Nanobody design review: a bacterial COQ10 START domain protein

A phenylalanine on a loop of the target is the landmark of this site, which also takes in nearby strands and a helical stretch rich in leucine, isoleucine and phenylalanine. The target is a bacterial coenzyme Q-binding protein COQ10 START domain-containing protein, and the sequence used may be one domain of it.

Target sequence: MYSIHKTVELPIPMEKAWDFFSRPENLSTMTPTHMNFRILNGKPKPMYAGQLISYYVSPFKGIKVLWVTEITHVTDNSFFVDEQRIGPYKLWHHQHFIKPIKNGVLVEDIVHYAMPYGFIGKILNTFLVRKKLRHIFEYRSKKLIELFGSYEH

Starting nanobody sequence: EVQLLESGGGEVQPGGSLRLSCAASGFTVKSYIMSWYRQAPGKQREWVSVIILLGFKLYAESVKGRFTISRDNAKNTLYLQMSSLRAEDTAVYYCAKSEIYLGMIGPTYWGQGTLVTVKP

The two are predicted to dock like this:
């Protein structure tokens, strides 16, 4: 099992950060556009524990894959957890923390994941997947800074 | 520009063998996931085999033990050695440059295909 851990500091109040991150539709704006995420069944409600969010992902031309995420934990103005129920990873567990800091917030992403394909999955993670996931979270951090500004001490 | 050119298709009797080749240009086959797919008349294109980094290989259950994927990095060429061919192996065979994305292996570029016919 593998993990990715990323943080970004933003110069916004907690309530503004929580309002943004707790809305499932905003998560797609932080994802590279070539992934073509499309949420099914209209505009999702703000996050709550036990919520299922279904969407299609088009990772390759002409291929559309169902991904079902469950929001398993929500503590308002603090954190939430999403888990894959249907999708391409053997396991996907994503903790989203928002922590107050002086004149802003610390946004923390902790992802735990497992690859399919057994031993070949290990080779693919070592040489390709971990690097690609790090780039996705780097893009996410850059997009957040574009939206909300850079934090200064 | 990425280009993939398959060759080596033809007619063969049941139980026979063929070797397909795929000459690649615009990228180095050693550095990418490379795949074979096939499409029988009236059927959807289906995955046959993949070779990944360090030379590890996977096969569809229907061809396991009969087909061998390989590559020649000096010639930048992918191969599919087919043996013990059956009527159900009749298809157009496609070489593909593939990637892994969101935990899935899938094709990003295709060749034009080469026809394999196994006579009844």
């Amino acid at each position: 099992m593998y993990s990715i851990h990323k943080t970004v500091e933003l110069p916004i109040p907690m309530e503004k950060a929580w309002d943004f991150f707790s809305r499932p539709e905003n998560l797609s704006t932080m994802t590279p556009t070539h992934m073509n995420f499309r949420i099914l069944n209209g505009k999702p409600k703000p996050m709550y524990a036990g919520q299922l969010i279904s969407y299609y992902v088009s990772p390759f031309k002409g291929i559309k894959v169902l991904w079902v995420t469950e929001i398993t934990h929500v503590t308002d103005n603090s954190f939430f957890v999403d888990e894959q129920r249907i999708g391409p990873y053997k396991l996907w567990h994503h903790q989203h923390f928002i922590k107050p800091i002086k004149n802003g917030v610390l946004v923390e992403d902790i992802v735990h994941y497992a690859m399919p394909y057994g031993f070949i999955g290990k080779i693919l993670n070592t040489f390709l997947v971990r690097k690609k996931l790090r780039h996705i979270f780097e893009y996410r951090s850059k997009k957040l800074i574009e939206l909300f500004g850079s934090y200064e001490h | 520009e990425v280009q993939l050119l398959e060759s080596g298709g033809g007619e063969v009797q049941p139980g026979g063998s063929l070797r397909l080749s795929c000459a690649a240009s615009g990228f180095t086959v050693k550095s990418y996931i490379m795949s074979w797919y096939r499409q029988a008349p009236g059927k959807q294109r289906e995955w046959v085999s993949v070779i990944i980094l360090l030379g590890f290989k996977l096969y569809a259950e229907s061809v396991k033990g009969r087909f061998t994927i390989s590559r020649d990095n000096a010639k930048n060429t992918l191969y599919l050695q087919m043996s013990s061919l059956r009527a159900e192996d009749t298809a157009v065979y496609y070489c593909a440059k593939s990637e892994i994305y969101l935990g899935m292996i899938g094709p990003t570029y295709w060749g034009q295909g080469t026809l394999v016919t196994v006579k009844p």

The structures and effects on binding described here were predicted by a model, so they are plausible estimates and not measurements. Residues are numbered sequentially along each chain, not by an antibody scheme.

In the starting design, the nanobody's CDR1 and CDR2 lay against the target's helical stretch from Phe119 to Leu128. CDR3 reached the landmark, Phe60, along with the target's Tyr117 and its strand residues Val57, Val65 and Trp67. Each mutant was made from the best design so far and compared with it. All mutations were in the nanobody.

Mutant 1. Ile33→Phe enlarged a CDR1 residue that rested on Leu124 and Leu128 of the target helix. The mutant ranked lower and was set aside. It gave no reliable pose from which to read new contacts, but a rigid ring may have been too bulky for the space against these leucines.

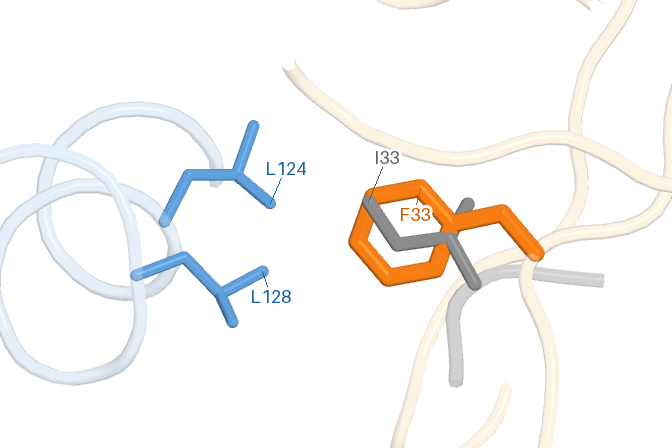
Ile33→Phe beside target Leu124 and Leu128, with the old side chain in gray, the new one in orange and the target's residues in blue. These views use one predicted model apiece and draw its polar contacts as dashes; the text follows the consensus of the predictions, so the two can differ.

Mutant 2. Ile105→Leu moved the branch point of a CDR3 side chain that lay against target Tyr117. Computed binding went down sharply, and isoleucine stayed. The model could not place the mutant with confidence. Since the two residues match in size and are similarly hydrophobic, shape or backbone preference probably made the difference.

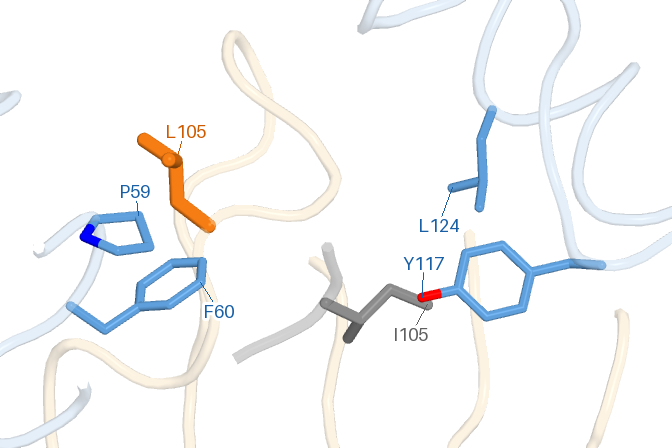
Ile105→Leu overlaid on the earlier design's pose, with target Pro59, Phe60, Tyr117 and Leu124.

Mutant 3. Gly106→Asn added a polar side chain to CDR3 where the glycine only grazed target Phe60. It came out far behind in the prediction, with no dependable pose. One possible reason is that an amide near this nonpolar loop would give up water without finding hydrogen-bond partners in return.

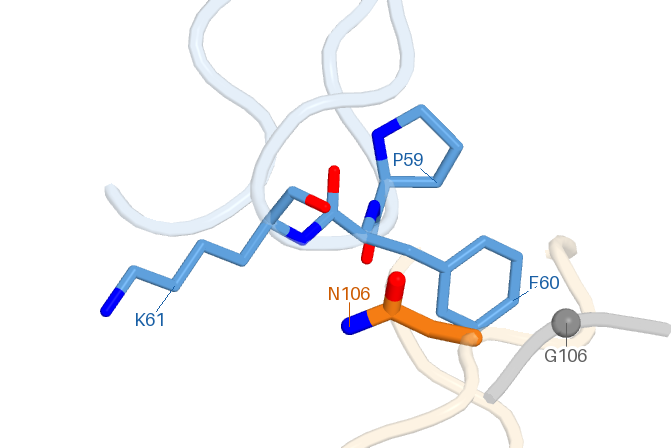
Gly106→Asn overlaid on the earlier design's pose, near target Pro59, Phe60 and Lys61.

Mutant 4. Leu53→Ile + Gly103→Lys changed two loops together. In CDR2, Leu53 touched target Phe127 and Leu128, and in CDR3 the backbone of Gly103 was hydrogen-bonded to target Tyr117. The pair was far inferior by the score, and its placement was uncertain. A long, charged lysine could have disrupted the CDR3 turn, or isoleucine could have fitted the helix poorly, but neither mutation was tested alone.

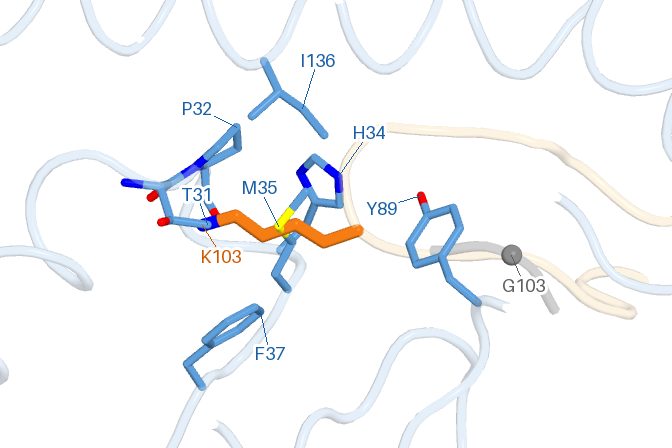
Gly103→Lys overlaid on the earlier design's pose, among target residues including His34, Met35, Phe37 and Tyr89.

Mutant 5. Leu102→Phe altered the CDR3 residue that sat among target Met35, Phe37, Val57 and Trp67. The ranking was essentially unchanged, so leucine was retained. The phenylalanine kept Met35, Val57 and Trp67 but traded Phe37 for target Tyr89. Elsewhere, nanobody Met104 gained contact with target Phe60, while nanobody Tyr101 lost its hydrogen bond and packing with target His34. This hydrophobic pocket appeared to accept either an aliphatic or an aromatic occupant.

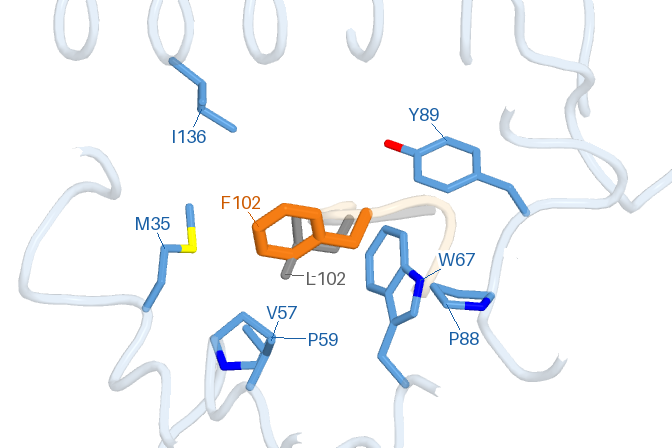
Leu102→Phe among target residues including Met35, Val57, Trp67 and Tyr89.

Mutant 6. Ile100→Trp put the largest side chain at a CDR3 position that met target Leu124, Leu128 and Val129. This mutant ranked far lower, and no trustworthy complex emerged. The indole was probably more than the space beside the helix could hold.

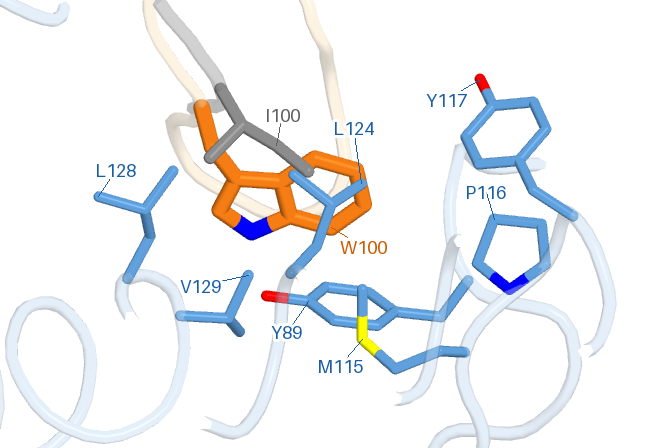
Ile100→Trp with target residues including Tyr117, Leu124, Leu128 and Val129.

Mutant 7. Tyr101→Val + Gly103→Tyr removed one ring from CDR3 and added another. Tyr101 had hydrogen-bonded to target His34 and packed against His34, Met35, Pro59 and Phe60, while Gly103 made its backbone bond to target Tyr117. Computed binding fell steeply, leaving the pose unresolved. As in mutant 4, the loss of Gly103 was a suspect, perhaps because the turn had little room for a side chain, but the accompanying mutation again prevented a firm conclusion.

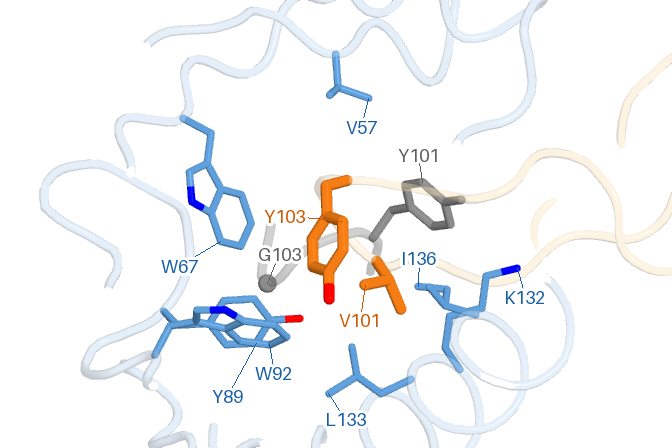
Tyr101→Val + Gly103→Tyr with target residues including Val57, Trp67, Tyr89 and Trp92.

Mutant 8. Tyr101→Ile replaced the same tyrosine, which spanned target His34, Met35, Pro59 and Phe60, and left Gly103 in place. The mutant came out ahead in the prediction and became the best design so far. Isoleucine kept only Pro59 and Phe60, giving up the hydrogen bond to His34. That bond was evidently dispensable, and a compact hydrophobic side chain may have sat more comfortably on the target loop, although the contacts alone did not explain the gain.

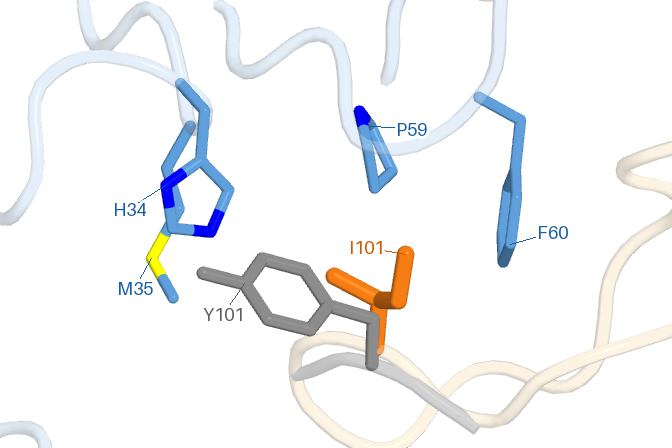
Tyr101→Ile beside target His34, Met35, Pro59 and Phe60.

Mutant 9. Ile101→Met exchanged the new isoleucine, lying on target Pro59 and Phe60, for a longer, unbranched side chain. By the score it was far inferior, and Ile101 was kept. No pose was reliable enough to interpret. Methionine is more flexible than either isoleucine or tyrosine, so it may have supported this part of CDR3 less well.

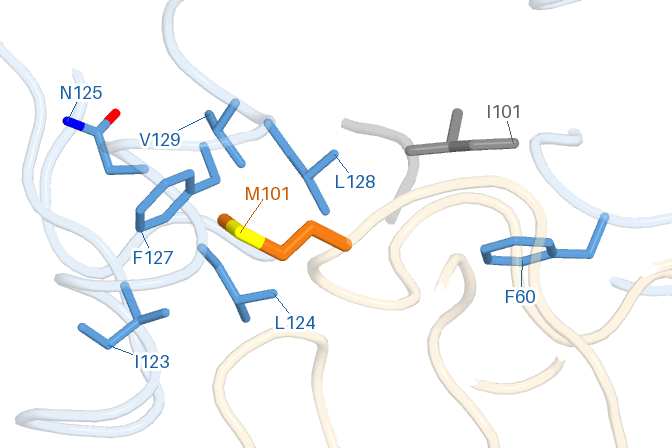
Ile101→Met overlaid on the earlier design's pose, with target residues including Phe60, Leu124, Phe127 and Leu128.

Mutant 10. Leu53→Phe introduced a ring where CDR2 met target Phe127 and Leu128. Computed binding went up, and the mutation was carried forward with Ile101. The phenylalanine held both partners and also reached target Leu124. Meanwhile, nanobody Ile33 lost touch with target Leu128, and nanobody Leu58 with target Ile120. Broader coverage of the nonpolar helix face by the ring plausibly outweighed those losses.

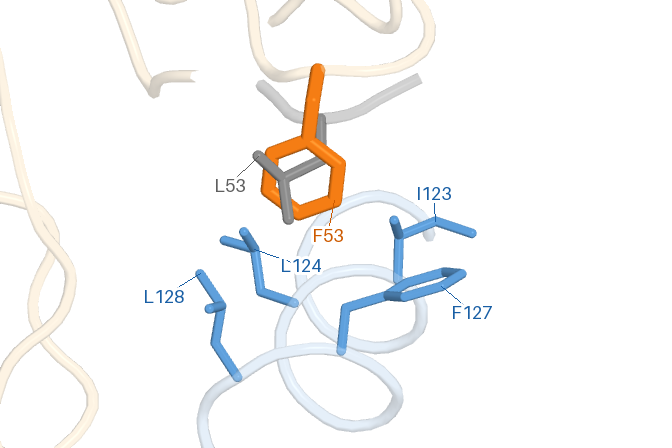
Leu53→Phe against target Ile123, Leu124, Phe127 and Leu128.

Mutant 11. Ile100→Val trimmed a side chain that touched target Leu124, Leu128 and Val129, at a position whose backbone now also hydrogen-bonded to target Lys132. The two designs ranked about level, and isoleucine remained. Valine lost Val129 but preserved the leucine contacts and the backbone bond. Taken with mutant 6, this suggested that the position tolerated a little less bulk far better than a lot more.

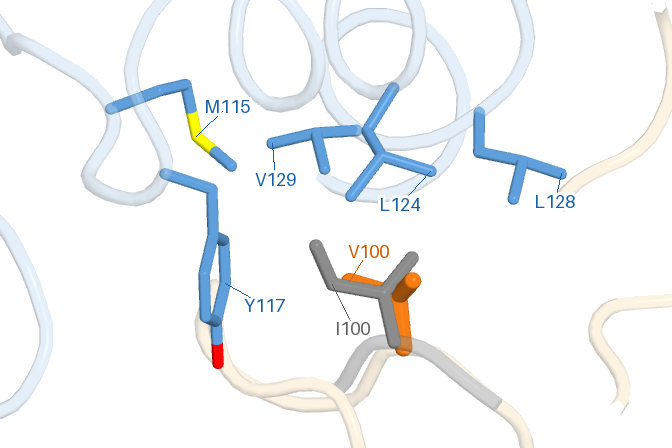
Ile100→Val with target Met115, Tyr117, Leu124, Leu128 and Val129.

Mutant 12. Phe53→Tyr + Pro107→Ser added a hydroxyl to the ring lying on target Leu124, Phe127 and Leu128, and replaced a CDR3 proline that contacted target Ile63. The prediction put this mutant far behind and gave no convincing pose. Burying the hydroxyl against the helix could have been costly, as could loosening CDR3 by removing the proline. The two effects could not be separated.

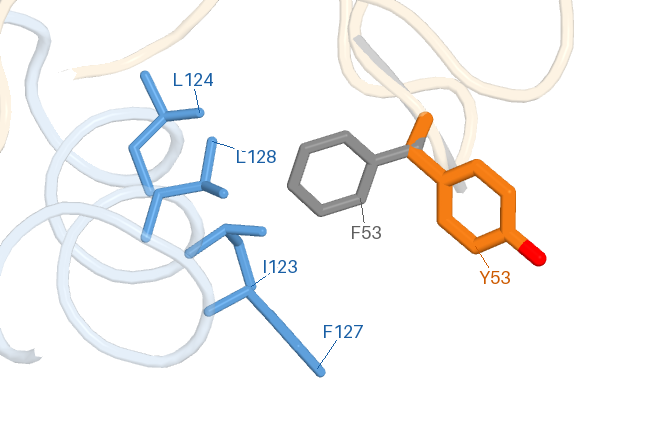
Phe53→Tyr overlaid on the earlier design's pose, beside target Ile123, Leu124, Phe127 and Leu128.

Mutant 13. Phe56→Lys placed a charge at the CDR2 position that covered target Phe119, Ile120 and Ile123. It ranked far lower, and the model did not settle on a binding arrangement. Those nonpolar side chains offer nothing to pair with a charge, and losing the ring probably added to the cost.

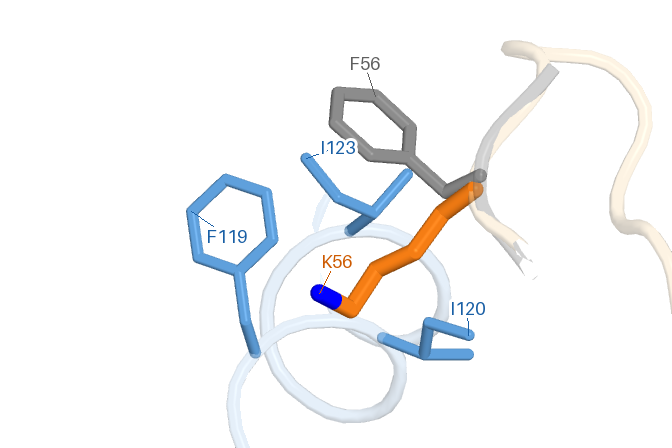
Phe56→Lys overlaid on the earlier design's pose, facing target Phe119, Ile120 and Ile123.

Mutant 14. Lys57→Thr + Gly106→Ile changed two residues with only marginal contacts, Lys57 of CDR2 with target Ile120 and Gly106 of CDR3 with target Phe60. The pair was superior by the score, and both mutations entered the best design so far. Thr57 still only brushed Ile120, whereas Ile106 settled against target Ile63 and Val65. Nanobody Glu99, Ile101 and Leu102 gained contacts with target Phe60, Val65 and Pro88, respectively. In exchange, nanobody Ile100 left target Leu124, nanobody Met104 left target Val65, and nanobody Gly103 lost a backbone hydrogen bond it had by then formed with target Tyr89. New hydrophobic packing at position 106 would fit the contrast with asparagine in mutant 3, but no variant isolated either mutation, so the gain belonged to the pair.

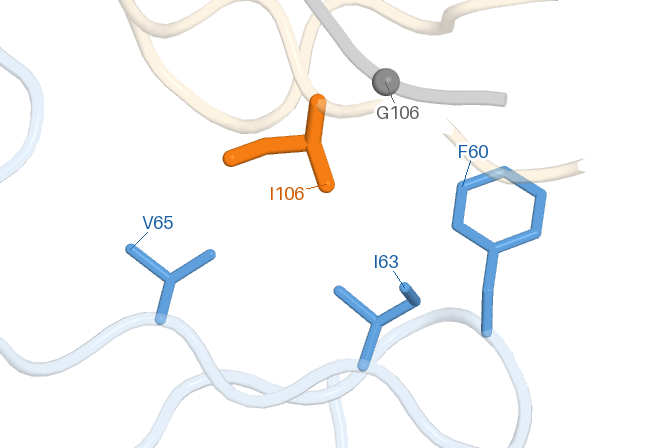
Gly106→Ile beside target Phe60, Ile63 and Val65.

Mutant 15. Glu99→Tyr substituted an aromatic residue for the CDR3 glutamate that now leaned on target Phe60. Computed binding went down, and glutamate stayed. Tyrosine also touched Phe60 and picked up no other partner. Pairing two rings brought no predicted benefit, and the contacts did not account for the decline.

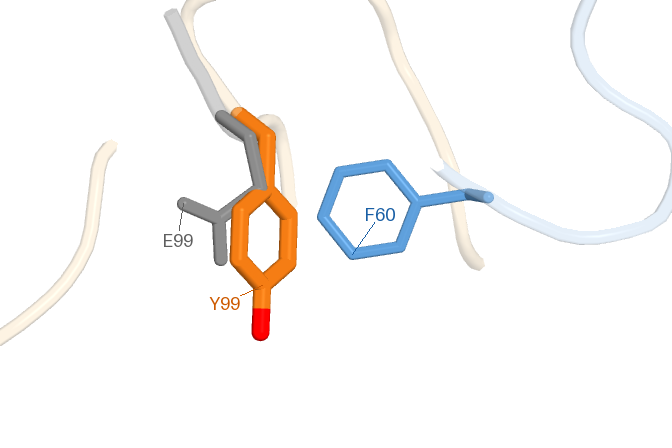
Glu99→Tyr next to target Phe60.

Mutant 16. Phe56→Ile kept hydrophobic character but removed the CDR2 ring lying on target Phe119, Ile120 and Ile123. The mutant came out far behind in the prediction. Isoleucine reached Phe119 and Ile123 but not Ile120. Further away, nanobody Leu58 lost target Tyr117, nanobody Ile100 traded target Val129 for Leu124, and nanobody Ile101 gained target Ile63. With lysine also faring badly here, the position seemed to need the breadth of the ring as well as its nonpolar surface.

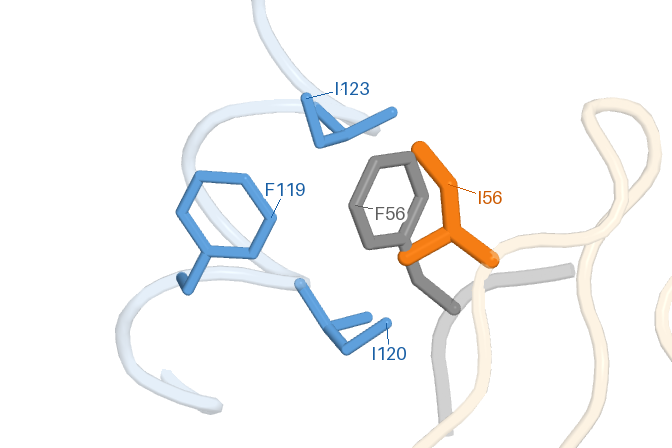
Phe56→Ile facing target Phe119, Ile120 and Ile123.

Mutant 17. Glu99→Arg reversed the charge of the residue alongside target Phe60. It ranked lower and was not kept. Arginine maintained that contact, but nanobody Ile106 came away from target Val65. Both replacements for Glu99 were larger and lacked its negative charge, so either size or charge may have mattered.

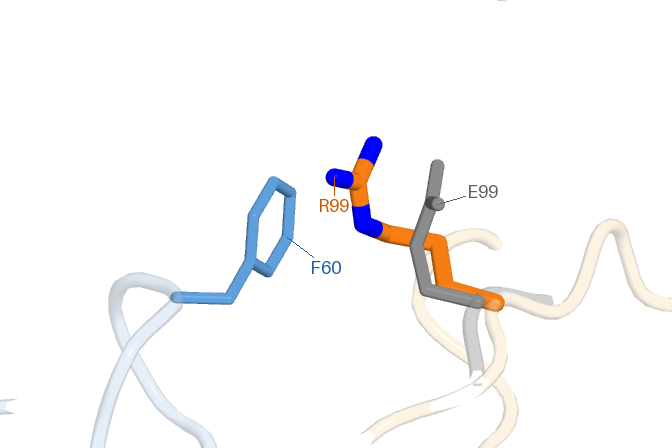
Glu99→Arg next to target Phe60.

The best design overall was mutant 14, which carried Leu53→Phe + Lys57→Thr + Tyr101→Ile + Gly106→Ile. It ranked far higher than the starting design, and its interface was predicted with confidence.

Final nanobody sequence: EVQLLESGGGEVQPGGSLRLSCAASGFTVKSYIMSWYRQAPGKQREWVSVIIFLGFTLYAESVKGRFTISRDNAKNTLYLQMSSLRAEDTAVYYCAKSEIILGMIIPTYWGQGTLVTVKP

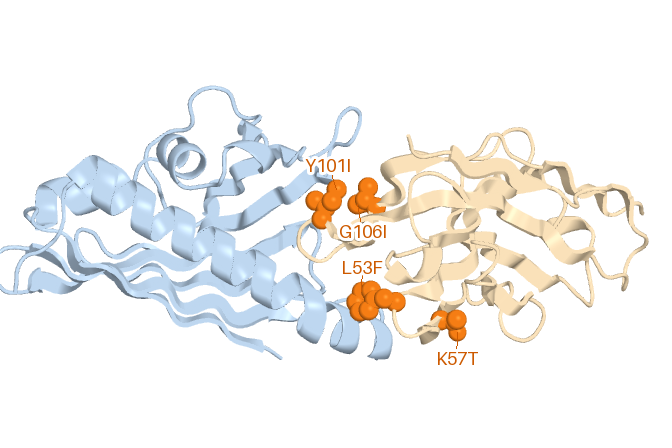
The whole final complex, with the target in pale blue, the nanobody in pale orange and the side chains that differ from the start as orange spheres.

The predictions favored a binder that covered two hydrophobic regions with closely fitted side chains. On the target helix from Phe119 to Val129, they favored phenylalanine at nanobody positions 53 and 56, isoleucine at 33, and isoleucine or valine at 100. On the target's Pro59 to Val65 segment, they favored isoleucine at nanobody position 101, glutamate at 99, and isoleucine at 106, which was tested only together with Thr57. Leucine or phenylalanine at nanobody position 102 suited the pocket lined by target Met35, Val57 and Trp67, while isoleucine at 105 was strongly preferred to leucine against target Tyr117.

The predictions argued against large rings at nanobody positions 33 and 100, lysine or isoleucine at 56, methionine at 101, asparagine at 106, and tyrosine or arginine at 99. The nanobody's Gly103 and Pro107 looked safest left alone, though that evidence came only from double mutants. Even exchanges between similar nonpolar residues could sharply lower computed binding, so this target appeared to want the matching shape at each position as much as a hydrophobic side chain.